# Nanobody variants against a DUF86 domain-containing protein

The starting design is a 115-residue nanobody (VHH) that sits on a largely helical face of a DUF86 domain-containing protein from Actinomycetota. All structures and outcomes here are computed predictions, not experimental measurements.

Target sequence: MRADTQLLDDVLAASAAIESHLTRGTLADGLVFDAVRVRLSEIGEAVKDIDPTLLANEPDIPWIDVARMRDHLAHRYFDTDHAIVSATVEYDLPPLIAAVQRLKTSGQN

Starting nanobody: QLQLVESGGGLVQAGGSMRLSCAASRNIDSYAMGWHRQAPGKQRELVAKITDKETNYADSVKGRFTISRDNTKNTVYLQMNSLKVEDTAVYYCAAFRGLYLEEYWGQGTQVTVSS

Here is the predicted structure of the unmutated complex.
């Protein structure tokens, strides 16, 4: 039984939801920002449960920091939080998605 | 480690203009860059933020301040026009890198707007 496949799909689904939220507005909109924060937290929660030996096949992704996303977002000031969310969405989410897709493909045994 | 050094602050008359610079010790391409300010006895507040895709401004500075970046010089700028006495504060440059949870702040530069 490979629960990791479902968890990888959950990461991709949350990522797609982020893209959908950003077609409706920008992170300057508090409603969009809050929705994106929820999805980032969901990504972190899914990654917590994925087998670390699978994640080790994509060593350039900071999986430990990804897994802690919910805690990090909960402990930030709003202005700092906005900058972290903006940087994550713009710079870090695309390579994360690509890495998850590669992990799904390599695990299709 | 990323170091940030602000410059360009000083005394200016109300209605005047001033440009702040923030020199980074290395490449800032993957960072959200920003300016915050803190007046005496007040909490630090956002002034402006910039990424490659967007800029954001506090409502109190919209139309008067412009943030920009020059990645070839690893430098971020804040052009401040139509300055008001209430713009008097220490201005801090900040850099944020998302998944790595990196947060860097400069030491600040004083801006004083006299009437």
């Amino acid at each position: 039984m490979r629960a990791d496949t479902q968890l990888l799909d959950d990461v991709l689904a949350a990522s797609a939801a982020i893209e959908s939220h950003l077609t409706r507005g920008t992170l300057a909109d508090g409603l969009v920002f809050d929705a994106v924060r929820v999805r980032l937290s969901e990504i972190g929660e899914a990654v917590k449960d994925i087998d670390p030996t699978l994640l080790a096949n994509e060593p350039d992704i900071p999986w430990i920091d990804v897994a802690r996303m919910r805690d990090h977002l909960a402990h930030r000031y709003f202005d700092t939080d906005h900058a972290i969310v903006s940087a994550t969405v713009e710079y870090d989410l695309p390579p994360l998605i690509a890495a998850v897709q590669r992990l799904k493909t390599s695990g299709q045994n | 480690q990323l170091q940030l050094v602000e410059s360009g602050g000083g005394l200016v008359q109300a209605g005047g203009s001033m440009r702040l610079s923030c020199a980074a010790s290395r490449n800032i391409d993957s960072y959200a860059m920003g300016w915050h300010r803190q007046a005496p006895g007040k909490q630090r507040e956002l002034v402006a933020k910039i990424t490659d895709k967007e800029t954001n401004y506090a409502d109190s500075v919209k139309g008067r301040f412009t943030i920009s970046r020059d990645n070839t010089k690893n430098t971020v700028y804040l052009q401040m026009n139509s300055l008001k006495v209430e713009d008097t504060a220490v201005y801090y440059c900040a850099a944020f890198r998302g998944l790595y949870l990196e947060e860097y702040w400069g030491q600040g530069t004083q801006v004083t707007v006299s009437s």

Numbering is sequential along each chain, not by an antibody scheme. CDR1 and CDR2 gather around target H82, A83, E90 and Y91, while framework L46 meets target D79. In CDR3, F96 and L99 lie against a partly hydrophobic surface that includes target V66, I84 and T88, and E103 forms a salt bridge with target R76. Each variant is built from and compared with the parent sequence, the best design so far.

## 1. A32E+Y100E

In the parent sequence, A32 of CDR1 rests against target A83, and Y100 of CDR3 against target P62. The pair is predicted to be severely damaging and is dropped. The variant cannot be placed reliably on the target, and the effects of the two new acids cannot be separated.

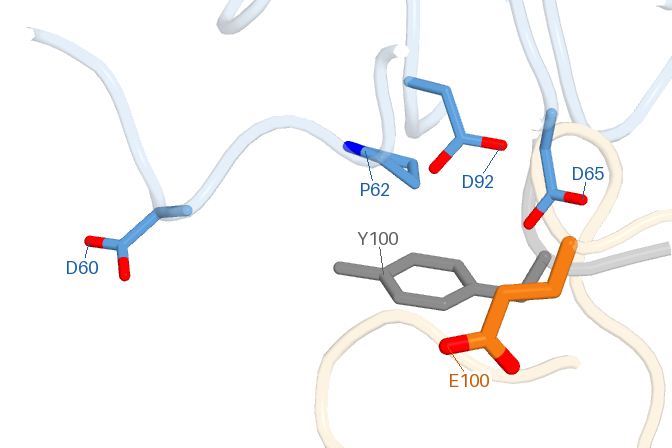
Y100E beside target D60, P62, D65 and D92, with the old side chain gray, the new one orange and target residues blue. Each close-up shows one of several predicted models, with close polar atoms joined by dashes; a bond that most other predictions lack is treated as absent in the text.

## 2. S30K

S30 in CDR1 only grazes target Y91. The variant scores about level with the parent sequence and is not kept. The lysine lies against that tyrosine, and hydrogen bonds appear from K49 to target S86 and from Y100 to the target D60 backbone, without evident benefit.

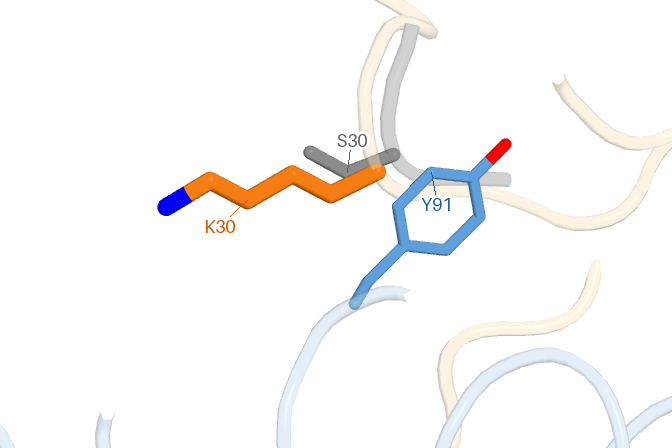
S30K beside target Y91.

## 3. E54R+L101A

E54 in CDR2 brushes target L27 and S86, while L101 in CDR3 leans on target H72. Predicted affinity falls sharply, and the parent sequence stands. No dependable binding mode emerges to show whether the charge reversal, the shorter side chain or both are responsible.

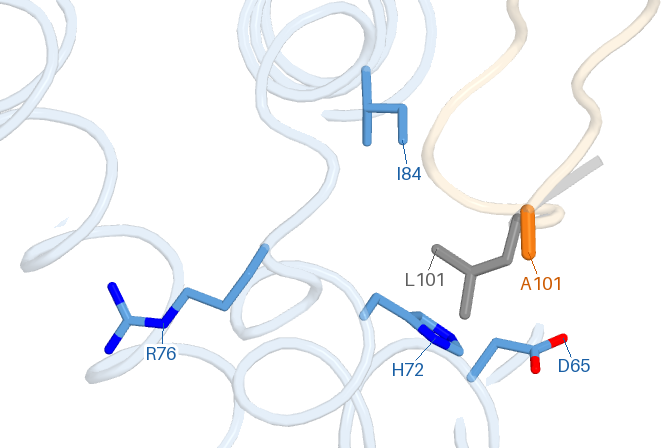
L101A with target D65, H72, R76 and I84.

## 4. T51V

T51 in CDR2 hydrogen-bonds to target E90 and sits against target Y91. The variant is a far poorer predicted binder and is discarded. Its position on the target is uncertain. Valine resembles threonine in size but lacks the hydroxyl, which suggests that the bond to target E90 anchors this loop.

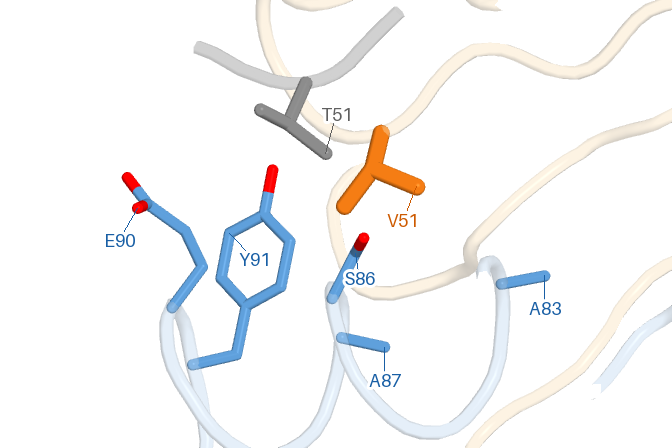
T51V with target A83, S86, A87, E90 and Y91.

## 5. D52E+E103Y

D52 in CDR2 makes backbone hydrogen bonds to target E90 and Y91, touching the tyrosine and sitting near the glutamate's like charge. E103 holds the salt bridge to target R76. The variant scores below the parent sequence, which stays. No reliable arrangement is found. Tyrosine cannot form that salt bridge, but either mutation could contribute.

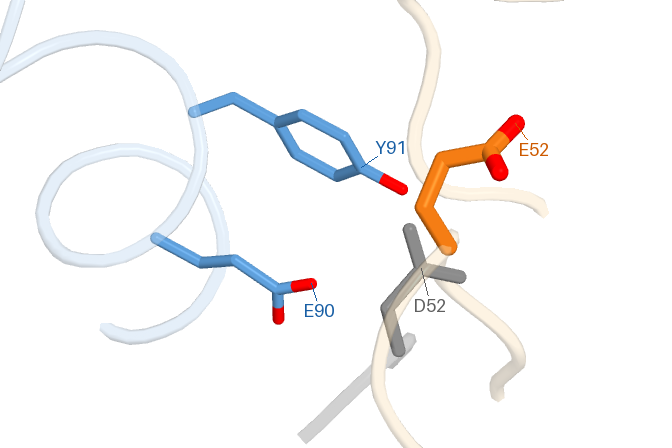
D52E beside target E90 and Y91.

## 6. S30K+Y100E

S30 is at the edge of target Y91, and Y100 contacts target P62. This combination is predicted to be advantageous and becomes the parent sequence.

K30 lies along target Y91, D52 gains a hydrogen bond to the same tyrosine, and L101 reaches target I84. On the other hand, E100 approaches the like charge of target D92, and K49 loses its hydrogen bond to target H82. Since S30K alone changes little, Y100E or the pairing seems to matter, though the contacts do not clearly say why.

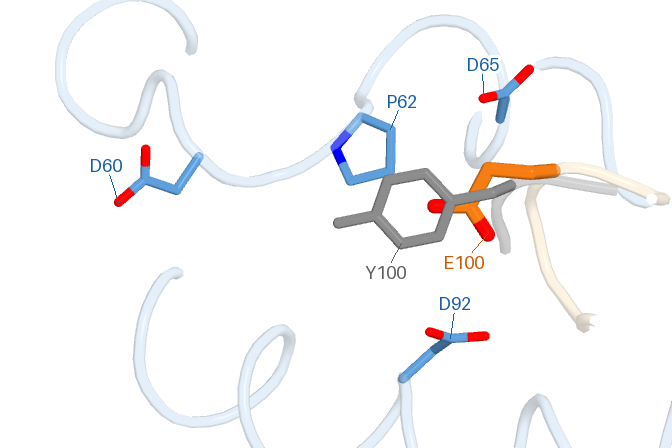
Y100E among target D60, P62, D65 and D92.

## 7. T51V+L99F

T51 bonds to target E90 and touches target Y91. L99 nestles among target P62, V66, M69, T88 and D92, with a backbone hydrogen bond to the last. The variant scores far below the parent sequence and is set aside.

F99 extends to target L96. V51 touches target S86, E90 and Y91 but lacks the hydroxyl bond, and D52 and K53 lose their backbone bonds to target E90. Given variant 4, a loosened CDR2 is the likely cause.

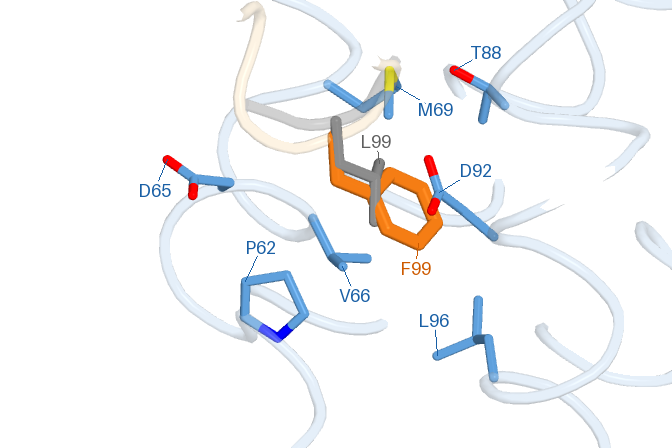
L99F among target P62, D65, V66, M69, T88, D92 and L96.

## 8. D52P+L99K

D52 holds target E90 and Y91 through its backbone, and L99 occupies the pocket around target V66 and M69. A large fall in predicted affinity leaves the parent sequence in place. The modelled complex is unreliable, but both changes are plausible liabilities: proline has no backbone amide hydrogen to donate, and lysine brings charge into a mostly nonpolar site.

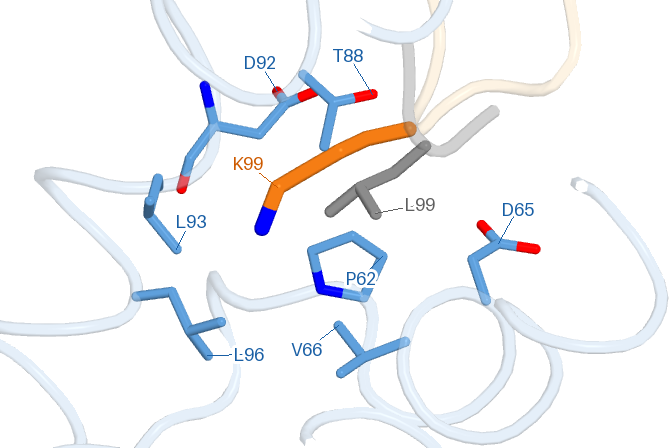
L99K laid onto the earlier design's pose, with target P62, D65, V66, T88, D92, L93 and L96.

## 9. A32E

The methyl group of A32 meets target A83. Glutamate here is predicted to be damaging and is not retained. E32 keeps that contact and hydrogen-bonds to target S86, but E54 loses its own bond to that serine, K49 leaves target A83, and D52 loses a bond to target Y91. The larger, charged residue probably displaces its neighbours.

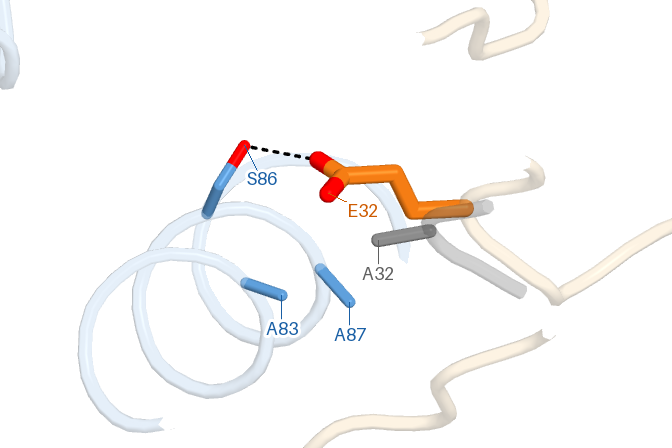
A32E with target A83, S86 and A87.

## 10. D52S

Besides its backbone bonds, D52 rests on and hydrogen-bonds to target Y91, close to the negative charge of target E90. The serine variant is a poorer predicted binder, so aspartate stays. S52 preserves the backbone bonds and adds a bond to target E90, but gives up the other contacts with target Y91. Those may be worth more than relief from charge repulsion.

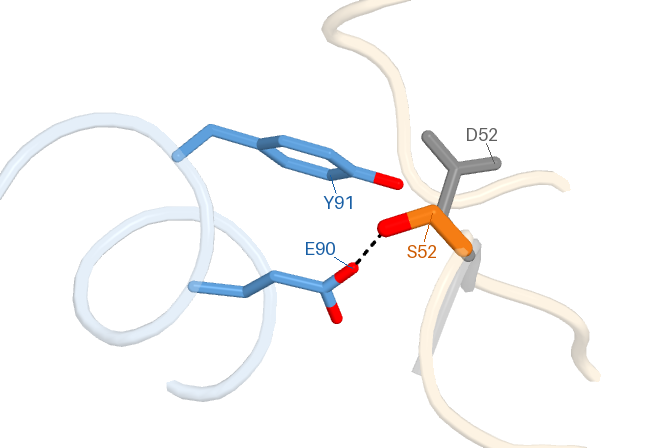
D52S beside target E90 and Y91.

## 11. T51N+L99D

T51 supplies its hydroxyl to target E90, and L99 sits against target V66, M69 and their neighbours. Predicted affinity falls steeply, and neither mutation is kept. With no trustworthy structure, the reasons are conjecture: asparagine may not reproduce threonine's geometry, and aspartate puts an acid in a greasy pocket beside target D92.

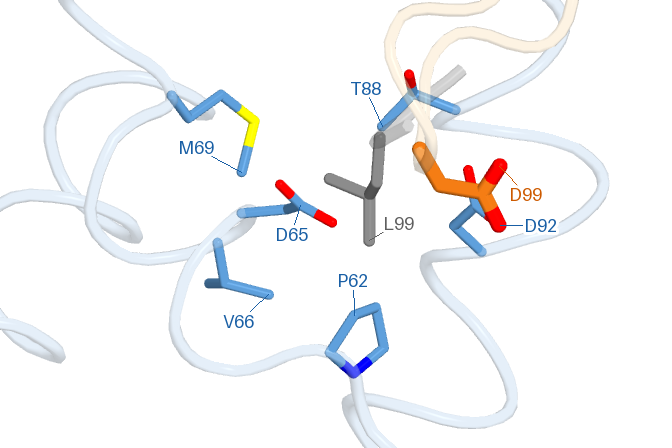
L99D laid onto the earlier design's pose, with target P62, D65, V66, M69, T88 and D92.

## 12. D29E+K53R

D29 in CDR1 makes a backbone hydrogen bond to target Y91. K53 in CDR2 makes one to target E90 and also lies against it. The pair is predicted to be tolerated, with no clear gain, so the parent sequence is unchanged. E29 and R53 retain these contacts, as is reasonable for backbone bonds and substitutions that conserve charge.

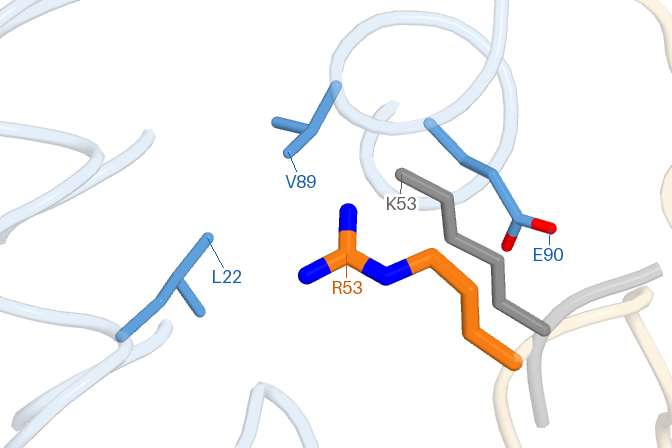
K53R with target L22, V89 and E90.

## 13. D52K+L99S

D52 engages target E90 and Y91, while L99 sits in the pocket lined by target V66 and M69. The result is a much poorer predicted binder and is dropped. No convincing placement is obtained. Lysine might complement target E90, but any such gain is apparently outweighed, perhaps by lost hydrophobic bulk at binder position 99 or disturbed contact with target Y91.

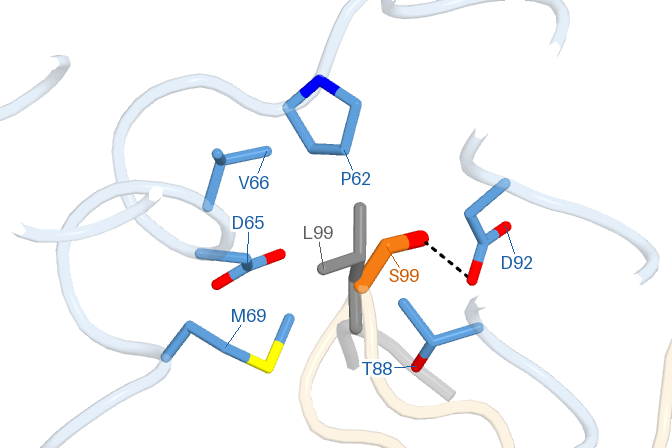
L99S among target P62, D65, V66, M69, T88 and D92.

## 14. L101A

L101 touches target H72 and I84. Predicted affinity rises, and the mutation joins the parent sequence. A101 keeps only the histidine contact, while L99 gains a backbone hydrogen bond to target H72. The smaller side chain may let CDR3 settle closer. This also points to E54R as the problem in variant 3, although the parent sequence differs.

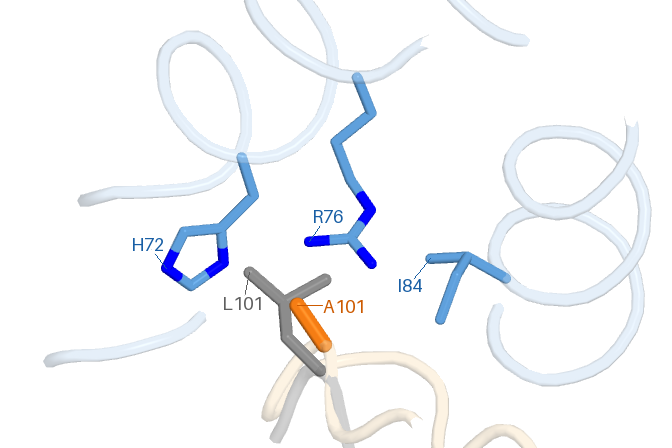
L101A with target H72, R76 and I84.

## 15. F96V+L99F

F96 covers target T80, A83 and I84, and L99 contacts target P62, V66, M69, T88 and D92. The variant scores above the parent sequence and replaces it.

F99 keeps the leucine's contacts and adds target L96. V96 stays on target A83 and I84 but leaves target T80, which now hydrogen-bonds with binder E103. A fuller pocket and more room for E103 are both plausible benefits, but neither mutation is tested alone.

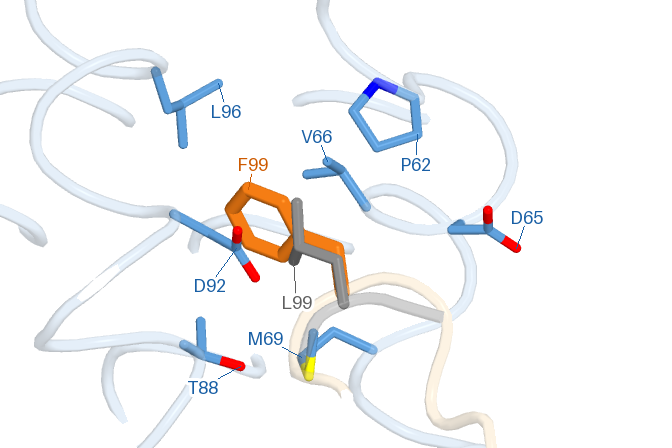
L99F with target P62, D65, V66, M69, T88, D92 and L96.

## 16. V96M

V96 sits on target A83 and I84. Methionine is predicted to be damaging, so valine remains. M96 reaches target T80 as well, but E103 loses its hydrogen bond to that threonine, and E54 its bond to target S86. A longer side chain seems to compete with polar contacts here.

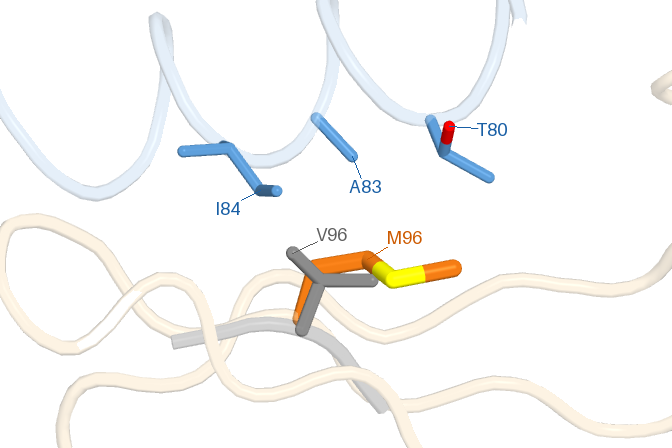
V96M with target T80, A83 and I84.

## 17. Y31L+F99Y

Y31 in CDR1 has only glancing contact with target Y91, while F99 fills the pocket as far as target L96. This variant scores below the parent sequence and is not adopted.

L31 remains peripheral. Y99 keeps the pocket contacts and adds a hydrogen bond to the target D92 backbone, while E54 loses its bond to target S86. Burying a hydroxyl may cost more than the new bond returns, but Y31L could also be responsible.

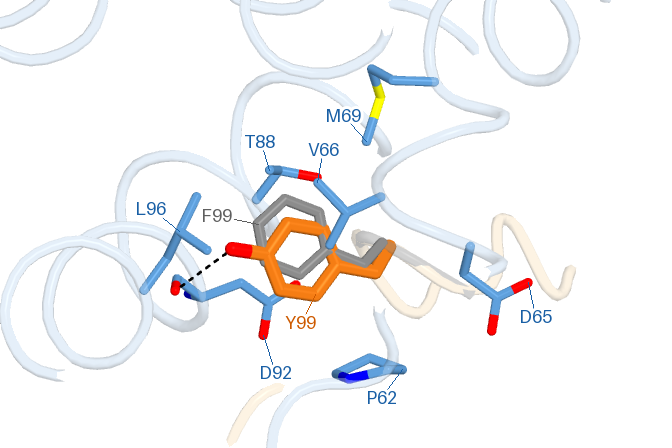
F99Y among target P62, D65, V66, M69, T88, D92 and L96.

## The final design and what the target wants

The best design is variant 15, which carries S30K+F96V+L99F+Y100E+L101A. It is a far better predicted binder than the start, and its interface is modelled with confidence.

Final nanobody: QLQLVESGGGLVQAGGSMRLSCAASRNIDKYAMGWHRQAPGKQRELVAKITDKETNYADSVKGRFTISRDNTKNTVYLQMNSLKVEDTAVYYCAAVRGFEAEEYWGQGTQVTVSS

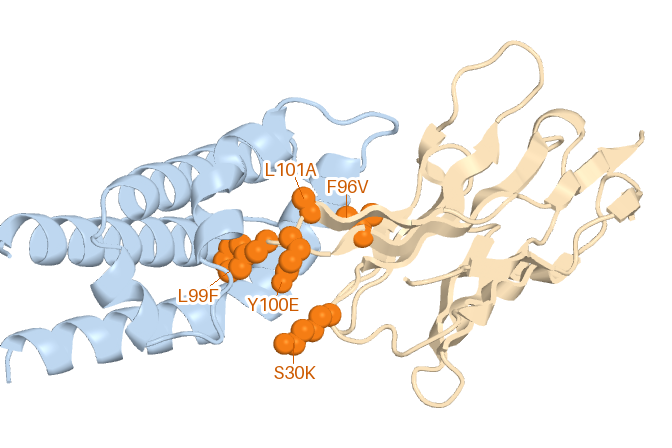
The whole final complex, with the target pale blue, the binder pale orange and side chains that differ from the start as orange spheres.

The predictions favor two anchors. One is CDR2 on target E90 and Y91, with threonine at binder position 51 for its hydroxyl, aspartate at 52 despite the nearby like charge, and backbone hydrogen bonds from 52 and 53. The other is a large nonpolar side chain at binder position 99, leucine or phenylalanine, in the pocket formed by target P62, V66, M69, T88 and D92. Phenylalanine also reaches target L96.

Around these anchors, the predictions favor compact residues: A32 against target A83, V96 against target A83 and I84, and A101 against target H72. In the final model, K49 and E54 bond to target S86, E103 pairs with target R76 and T80, and framework H36, R44 and W105 meet target F78. K30 and E100 are supported only as a pair.

The changes to avoid are removing the hydroxyl at binder position 51 and placing glutamate at 32, serine at 52 or methionine at 96. Charged or polar residues at 99 and arginine at 54 also look unfavorable, although they appear only alongside other mutations. A new contact is no guarantee of higher predicted affinity, especially when it displaces existing ones.